Student: Which surface of ribonuclease VapC does this antibody Fv cover?

The target sequence is: MTFVPDASIAAAWVLPDEDAPLADSALDRLGAETAKVPNVFWHELRNLLLTAQRRGRIDQRHADASIARLRLLPIMCPGETDDLQVMSLARSHQLTAYDASYLALAIREGCALVSLDRRLTGSAAAEGVPAFS

The starting design is: VH: DVKLVESGGGLVKPGGSLKLSCAASGFTFSKYWMSWVRQTPEKRLEWVAIIGISPSNAYYSDSVKGRFTISRDNAKNTLYLQMSSLKSEDTAMYYCTREGKGKLPFWGPEYWGQGTSVTVSS VL: DIQMTQSPASLSASVGETVTITCRASGNIYLFVAWYQQKQGKSPQLLVYNGNKLADGVPSRFSGSGSGTQYSLKINSLQPEDFGSYYCQHGTFIIMTFGGGTKLEIK

Tutor: A mostly helical one. The heavy chain (HC) meets target Asp28 through CDR-H2 and target Trp13 and Val14 through CDR-H3. The light chain (LC) lies along target Arg61 to Leu73. Binder residues carry HC or LC, unlabelled residues are the target's, and numbering is sequential along each chain. All structures and binding effects here are computed, not measured in a laboratory. Each mutant is compared with its parent, the best design so far.

Student: Is binding lower or higher after HC Pro105Gln + LC Asn52Asp?

Tutor: Higher, by prediction, so this becomes the parent. LC Asp52 turns a hydrogen bond with Arg61 into a salt bridge, a plausible gain from pairing opposite charges. HC Gln105 keeps His62, trades Val14 for Pro16 and adds a backbone hydrogen bond to Arg69. Either change could be responsible.

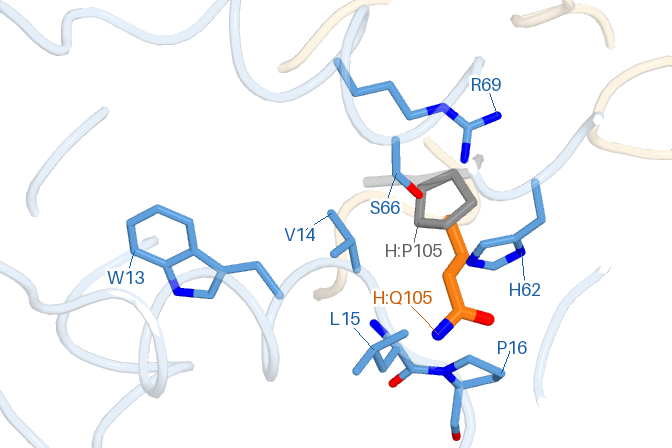
HC Pro105Gln near target Val14, Pro16, His62 and Arg69, with the old side chain gray, the new one orange and target residues blue. Each close-up shows one of several predicted models, with close polar atoms joined by dashes; a bond that most other predictions lack is treated as absent in the text.

Student: What is the impact of HC Phe106Leu + LC Phe32Met?

Tutor: Predicted binding strength increases, and both changes carry forward. HC Phe106 only grazes Arg69, and leucine makes no lasting contact. LC Met32 keeps Arg69 but gives up Leu72. Arg69 gains a backbone hydrogen bond from LC Tyr30 while losing the one from HC Gln105. These exchanges don't clearly explain the gain.

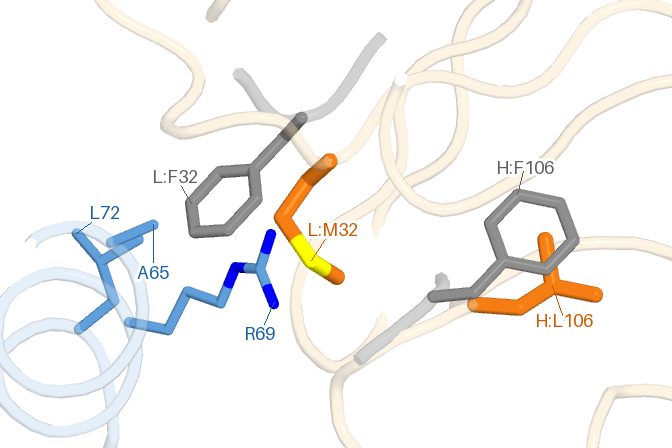
LC Phe32Met + HC Phe106Leu with target Ala65, Arg69 and Leu72.

Student: Does HC Ile53Leu + HC Tyr59Leu + HC Leu104Tyr + LC Phe93Leu weaken or strengthen binding?

Tutor: It greatly weakens predicted binding, so the parent stays. No reliable pose emerges, leaving only the old contacts as clues. HC Tyr59 hydrogen-bonds to the backbone of Gly31 and Ala32, which leucine's side chain cannot do. HC Leu104 nestles against Trp13, Val14, Leu27 and Arg69, where tyrosine may be too bulky.

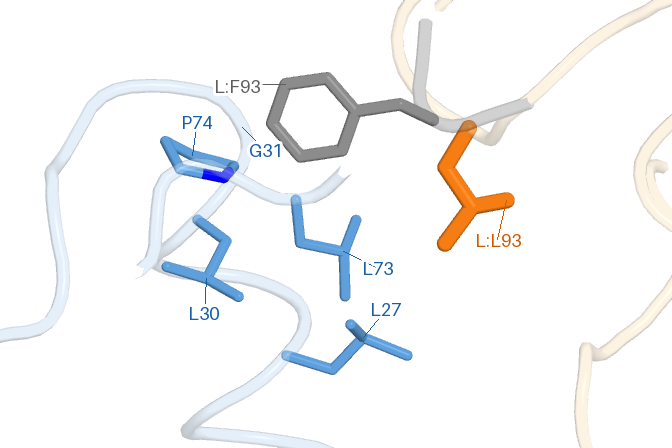
LC Phe93Leu with target Leu27, Leu30, Gly31, Leu73 and Pro74.

Student: How does HC Trp107Leu + LC Phe93Leu rank against the parent?

Tutor: Level in predicted binding, and it isn't kept. HC Leu107 loses the tryptophan's contact with Leu27. LC Leu93 picks up Leu27 and holds Leu30 and Leu73, while releasing Gly31 and Pro74. Leucine seems adequate for this greasy patch, suggesting that the previous collapse owes more to the HC changes.

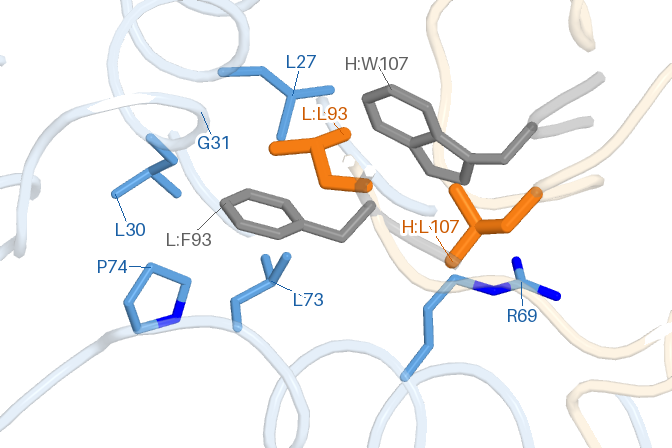
LC Phe93Leu + HC Trp107Leu with target Leu27, Leu30, Arg69 and Leu73.

Student: Would HC Tyr59Phe + HC Leu104Tyr + LC Leu31Ile + LC Phe93Gly bind better or worse?

Tutor: Far worse, as modelled, with no trustworthy pose, and it is dropped. HC Phe59 lacks tyrosine's hydrogen-bonding hydroxyl, LC Gly93 has no side chain for Leu30 and Leu73, and LC Ile31 reshapes a residue lying against Arg61, His62 and Ala65. HC Leu104Tyr appears in both collapses, but so does the loss of HC Tyr59, so blame stays uncertain.

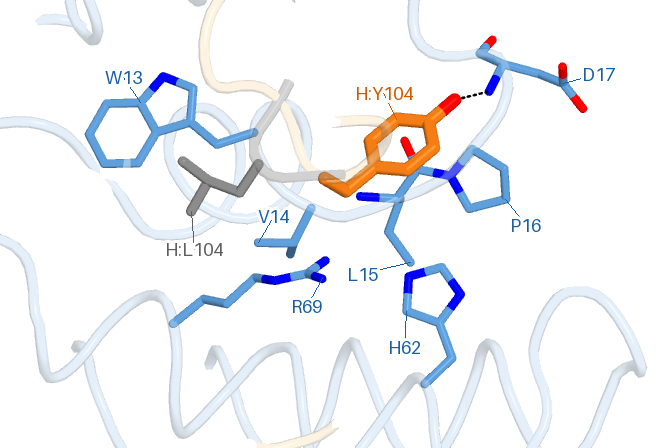
HC Leu104Tyr with target Trp13, Val14, His62 and Arg69.

Student: Is binding lower or higher with HC Gly102Arg + LC Tyr30Trp + LC Asp52Tyr + LC Phe93Tyr?

Tutor: Neither; the prediction is essentially the same, and the parent stands. LC Tyr52 replaces the Arg61 salt bridge with packing and a hydrogen bond to Asp59, which may compensate. LC Trp30 keeps Ala68 and Arg69 but loses Ala65, LC Tyr93 preserves phenylalanine's contacts, and HC Arg102 finds no stable partner.

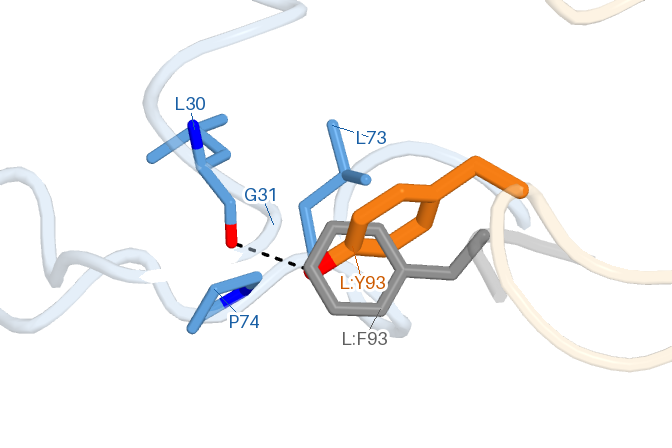
LC Phe93Tyr with target Leu30, Gly31, Leu73 and Pro74.

Student: What does HC Gly52Tyr + LC Tyr30Glu do to binding strength?

Tutor: Computed binding strength decreases, so neither is kept. LC Glu30 still touches Ala68 but loses Ala65 and the backbone bond to Arg69; a carboxylate may suit those alanines poorly. HC Tyr52 rests on Gly31, whereas glycine only brushes Asp28, and HC Trp33 shifts from Asp28 to Leu27, perhaps through crowding.

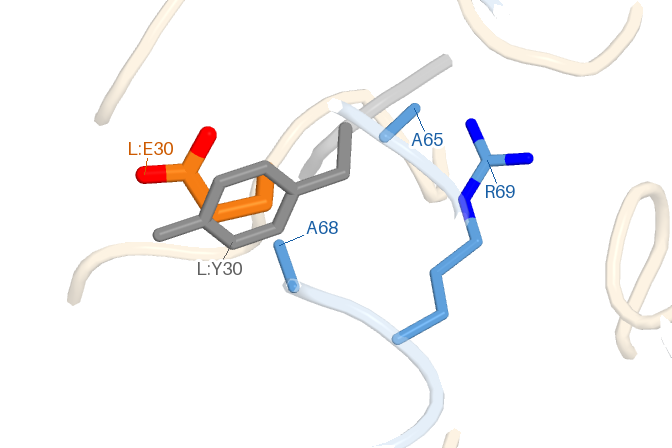
LC Tyr30Glu with target Ala65, Ala68 and Arg69.

Student: Does HC Ile53Leu + HC Asn57Arg weaken or strengthen binding?

Tutor: Neither; predicted binding is steady, and the parent remains. HC Leu53 meets Asp28 just as isoleucine does. HC Arg57 adds a salt bridge to Asp28 but also sits near the positive Arg29, so attraction and repulsion may cancel.

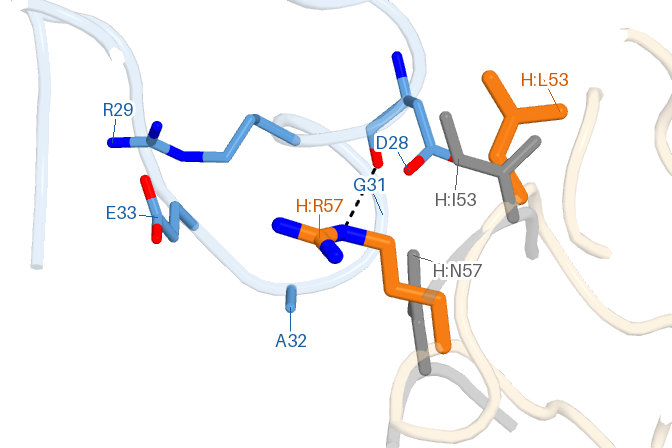
HC Asn57Arg + HC Ile53Leu with target Asp28, Arg29, Gly31 and Ala32.

Student: Where does HC Gly52Pro + LC Tyr30Ile rank?

Tutor: Level with the parent in the predictions, so it isn't adopted. HC Pro52, like glycine, hardly reaches Asp28. LC Ile30 retains the packing against Ala65 and Ala68 and the backbone bond to Arg69, suggesting that a nonpolar side chain can serve there without a ring.

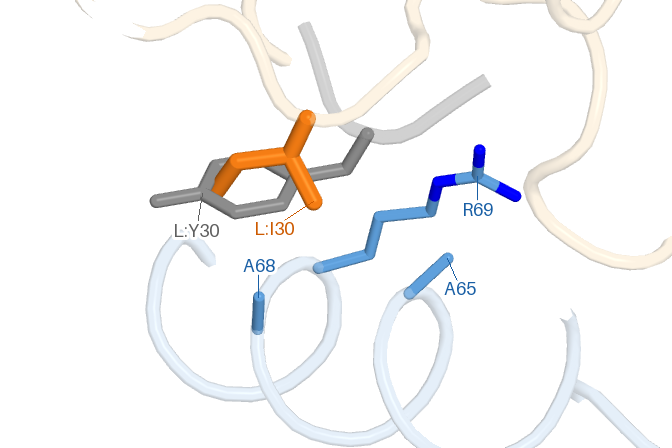
LC Tyr30Ile with target Ala65, Ala68 and Arg69.

Student: Would HC Gly52Asp + LC Tyr30Arg bind better or worse?

Tutor: Much worse, by prediction, and it is discarded. Without a dependable pose, the reason is an inference: HC Asp52 would put negative charge beside Asp28, while LC Arg30 would put positive charge beside Arg69, where tyrosine covers the neighbouring alanines. Either repulsion could matter.

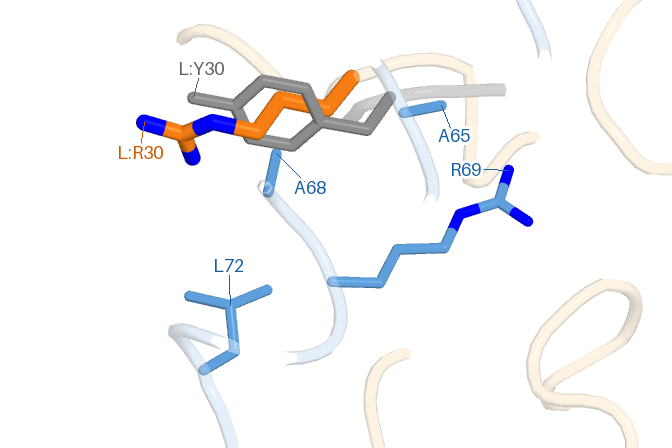
LC Tyr30Arg with target Ala65, Ala68, Arg69 and Leu72.

Student: Is binding lower or higher after HC Gly52Asn + HC Gly102Leu?

Tutor: Higher, as computed, making this the new parent. HC Asn52 packs against Asp28 and hydrogen-bonds to its side chain and backbone, while HC Asn57 loses its bond to that backbone. Unlike aspartate, the neutral amide can donate hydrogen bonds to a carboxylate. HC Leu102 merely skims Trp13, so asparagine looks the likelier contributor, though no mutant separates them.

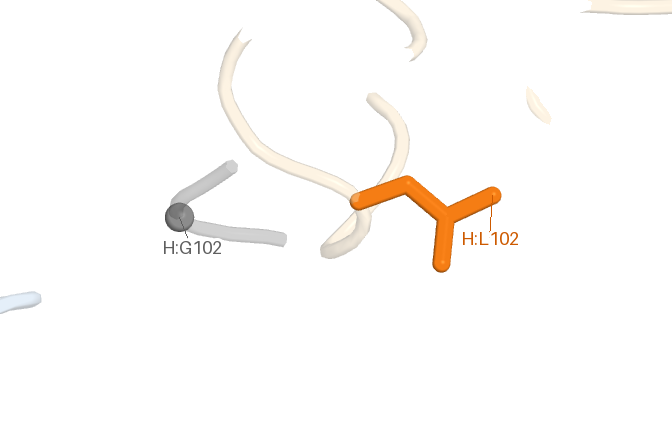
HC Gly102Leu, with the old binder laid onto the new pose and no target residue close enough to draw.

Student: How does HC Ile53Arg + HC Gly108Asn affect binding strength?

Tutor: It decreases in the prediction, so the parent holds. HC Arg53 keeps isoleucine's contacts with Asp28, adds a salt bridge there and reaches Asp24. HC position 108 has no persistent target contact before or after. The contacts don't explain the loss, though replacing glycine might strain CDR-H3.

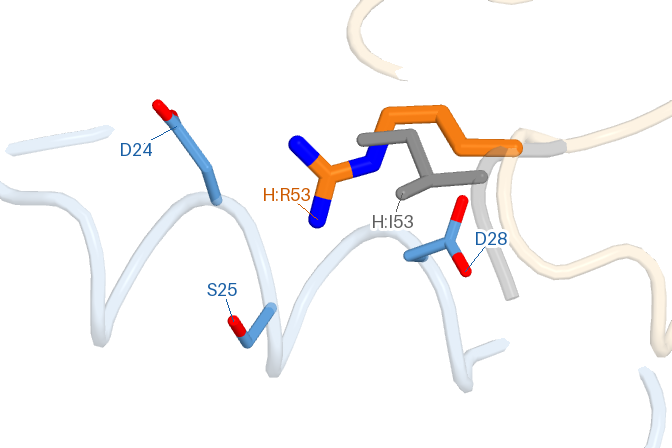
HC Ile53Arg with target Asp24, Ser25 and Asp28.

Student: Does HC Asn57Met + LC Leu31Gln weaken or strengthen binding?

Tutor: Neither; modelled binding holds steady, and the changes are left behind. HC Met57 turns glancing contacts into packing against Gly31 and Ala32, but HC Tyr59 loses its bond to Ala32. LC Gln31 lies against Arg61 as leucine does. Both positions seem tolerant.

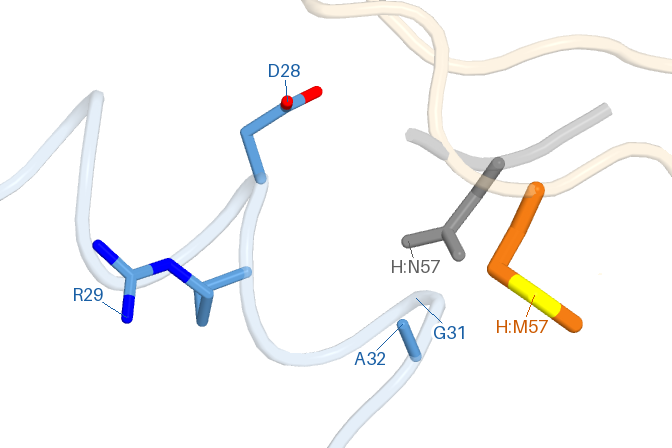
HC Asn57Met with target Asp28, Arg29, Gly31 and Ala32.

Student: How does HC Ser54Thr + HC Lys101Arg + HC Leu104Ile + LC Phe93Ile rank?

Tutor: Below the parent in predicted binding, so it is set aside. LC Phe93 sits against Leu30, Gly31 and Leu73, whereas isoleucine only grazes Leu27 and Leu73, perhaps because it branches close to the backbone. The HC positions, even HC Leu104 in this parent, make little or no steady contact before or after. Lost LC packing is thus a plausible but unproven cause.

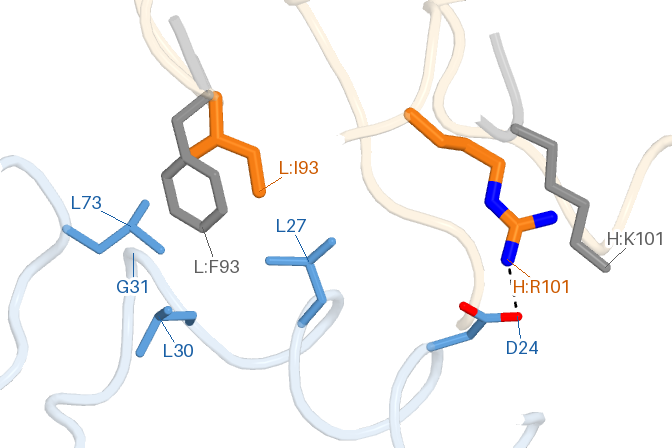
LC Phe93Ile + HC Lys101Arg with target Asp24, Leu27, Leu30, Gly31 and Leu73.

Student: Would HC Ile53Arg + HC Glu99Leu + LC Phe93Leu + LC Ile94Lys bind better or worse?

Tutor: Better, by prediction, and all are kept. HC Arg53 again forms a salt bridge with Asp28 and now also hydrogen-bonds to the Asp24 backbone. LC Lys94 bonds to the Gly31 backbone, where isoleucine has no lasting contact. LC Leu93 keeps Leu73 and trades Leu30 and Gly31 for Leu27. HC position 99 stays off the target, while HC Leu104 regains Trp13 and Arg69. Since HC Ile53Arg also occurs in a losing mutant, credit belongs to the combination.

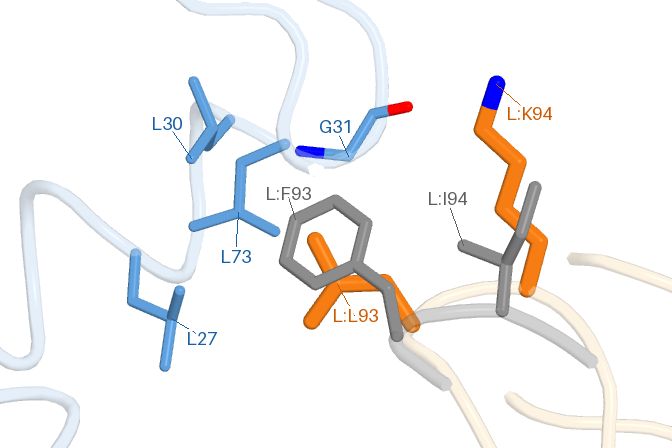
LC Phe93Leu + LC Ile94Lys with target Leu27, Leu30, Gly31 and Leu73.

Student: Which design is best overall?

Tutor: That last mutant, predicted to bind far better than the start, with a confidently modelled interface. It carries HC Gly52Asn + HC Ile53Arg + HC Glu99Leu + HC Gly102Leu + HC Pro105Gln + HC Phe106Leu + LC Phe32Met + LC Asn52Asp + LC Phe93Leu + LC Ile94Lys.

Its sequence is: VH: DVKLVESGGGLVKPGGSLKLSCAASGFTFSKYWMSWVRQTPEKRLEWVAIINRSPSNAYYSDSVKGRFTISRDNAKNTLYLQMSSLKSEDTAMYYCTRLGKLKLQLWGPEYWGQGTSVTVSS VL: DIQMTQSPASLSASVGETVTITCRASGNIYLMVAWYQQKQGKSPQLLVYNGDKLADGVPSRFSGSGSGTQYSLKINSLQPEDFGSYYCQHGTLKIMTFGGGTKLEIK

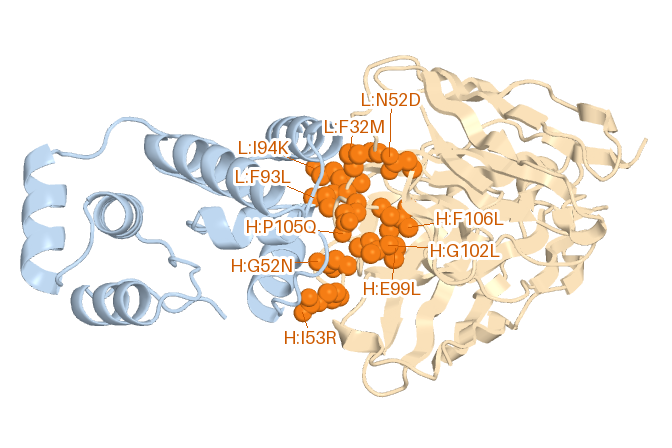
The whole final complex, with the target pale blue, the binder pale orange and side chains that differ from the start as orange spheres.

Student: What does this target want from a binder?

Tutor: The predictions favor hydrogen-bond donors around Asp28: HC Trp33, HC Asn52, HC Arg53 and HC Ser54. HC Tyr59 and LC Lys94 likewise serve the Gly31 backbone. Opposite charges pair HC Lys103 with Asp24 and LC Asp52 with Arg61, though LC Tyr52 appears tolerated.

They also favor well-fitted nonpolar packing: HC Leu104 against Trp13 and Val14; tyrosine, tryptophan or isoleucine at LC position 30 over Ala68; and leucine, phenylalanine or tyrosine at LC position 93 against Leu73.

They disfavor mutants with a charge at LC position 30, aspartate or tyrosine at HC position 52, glycine or isoleucine at LC position 93, or HC Leu104Tyr together with the loss of HC Tyr59. Each of those warnings rests on changes made in combination.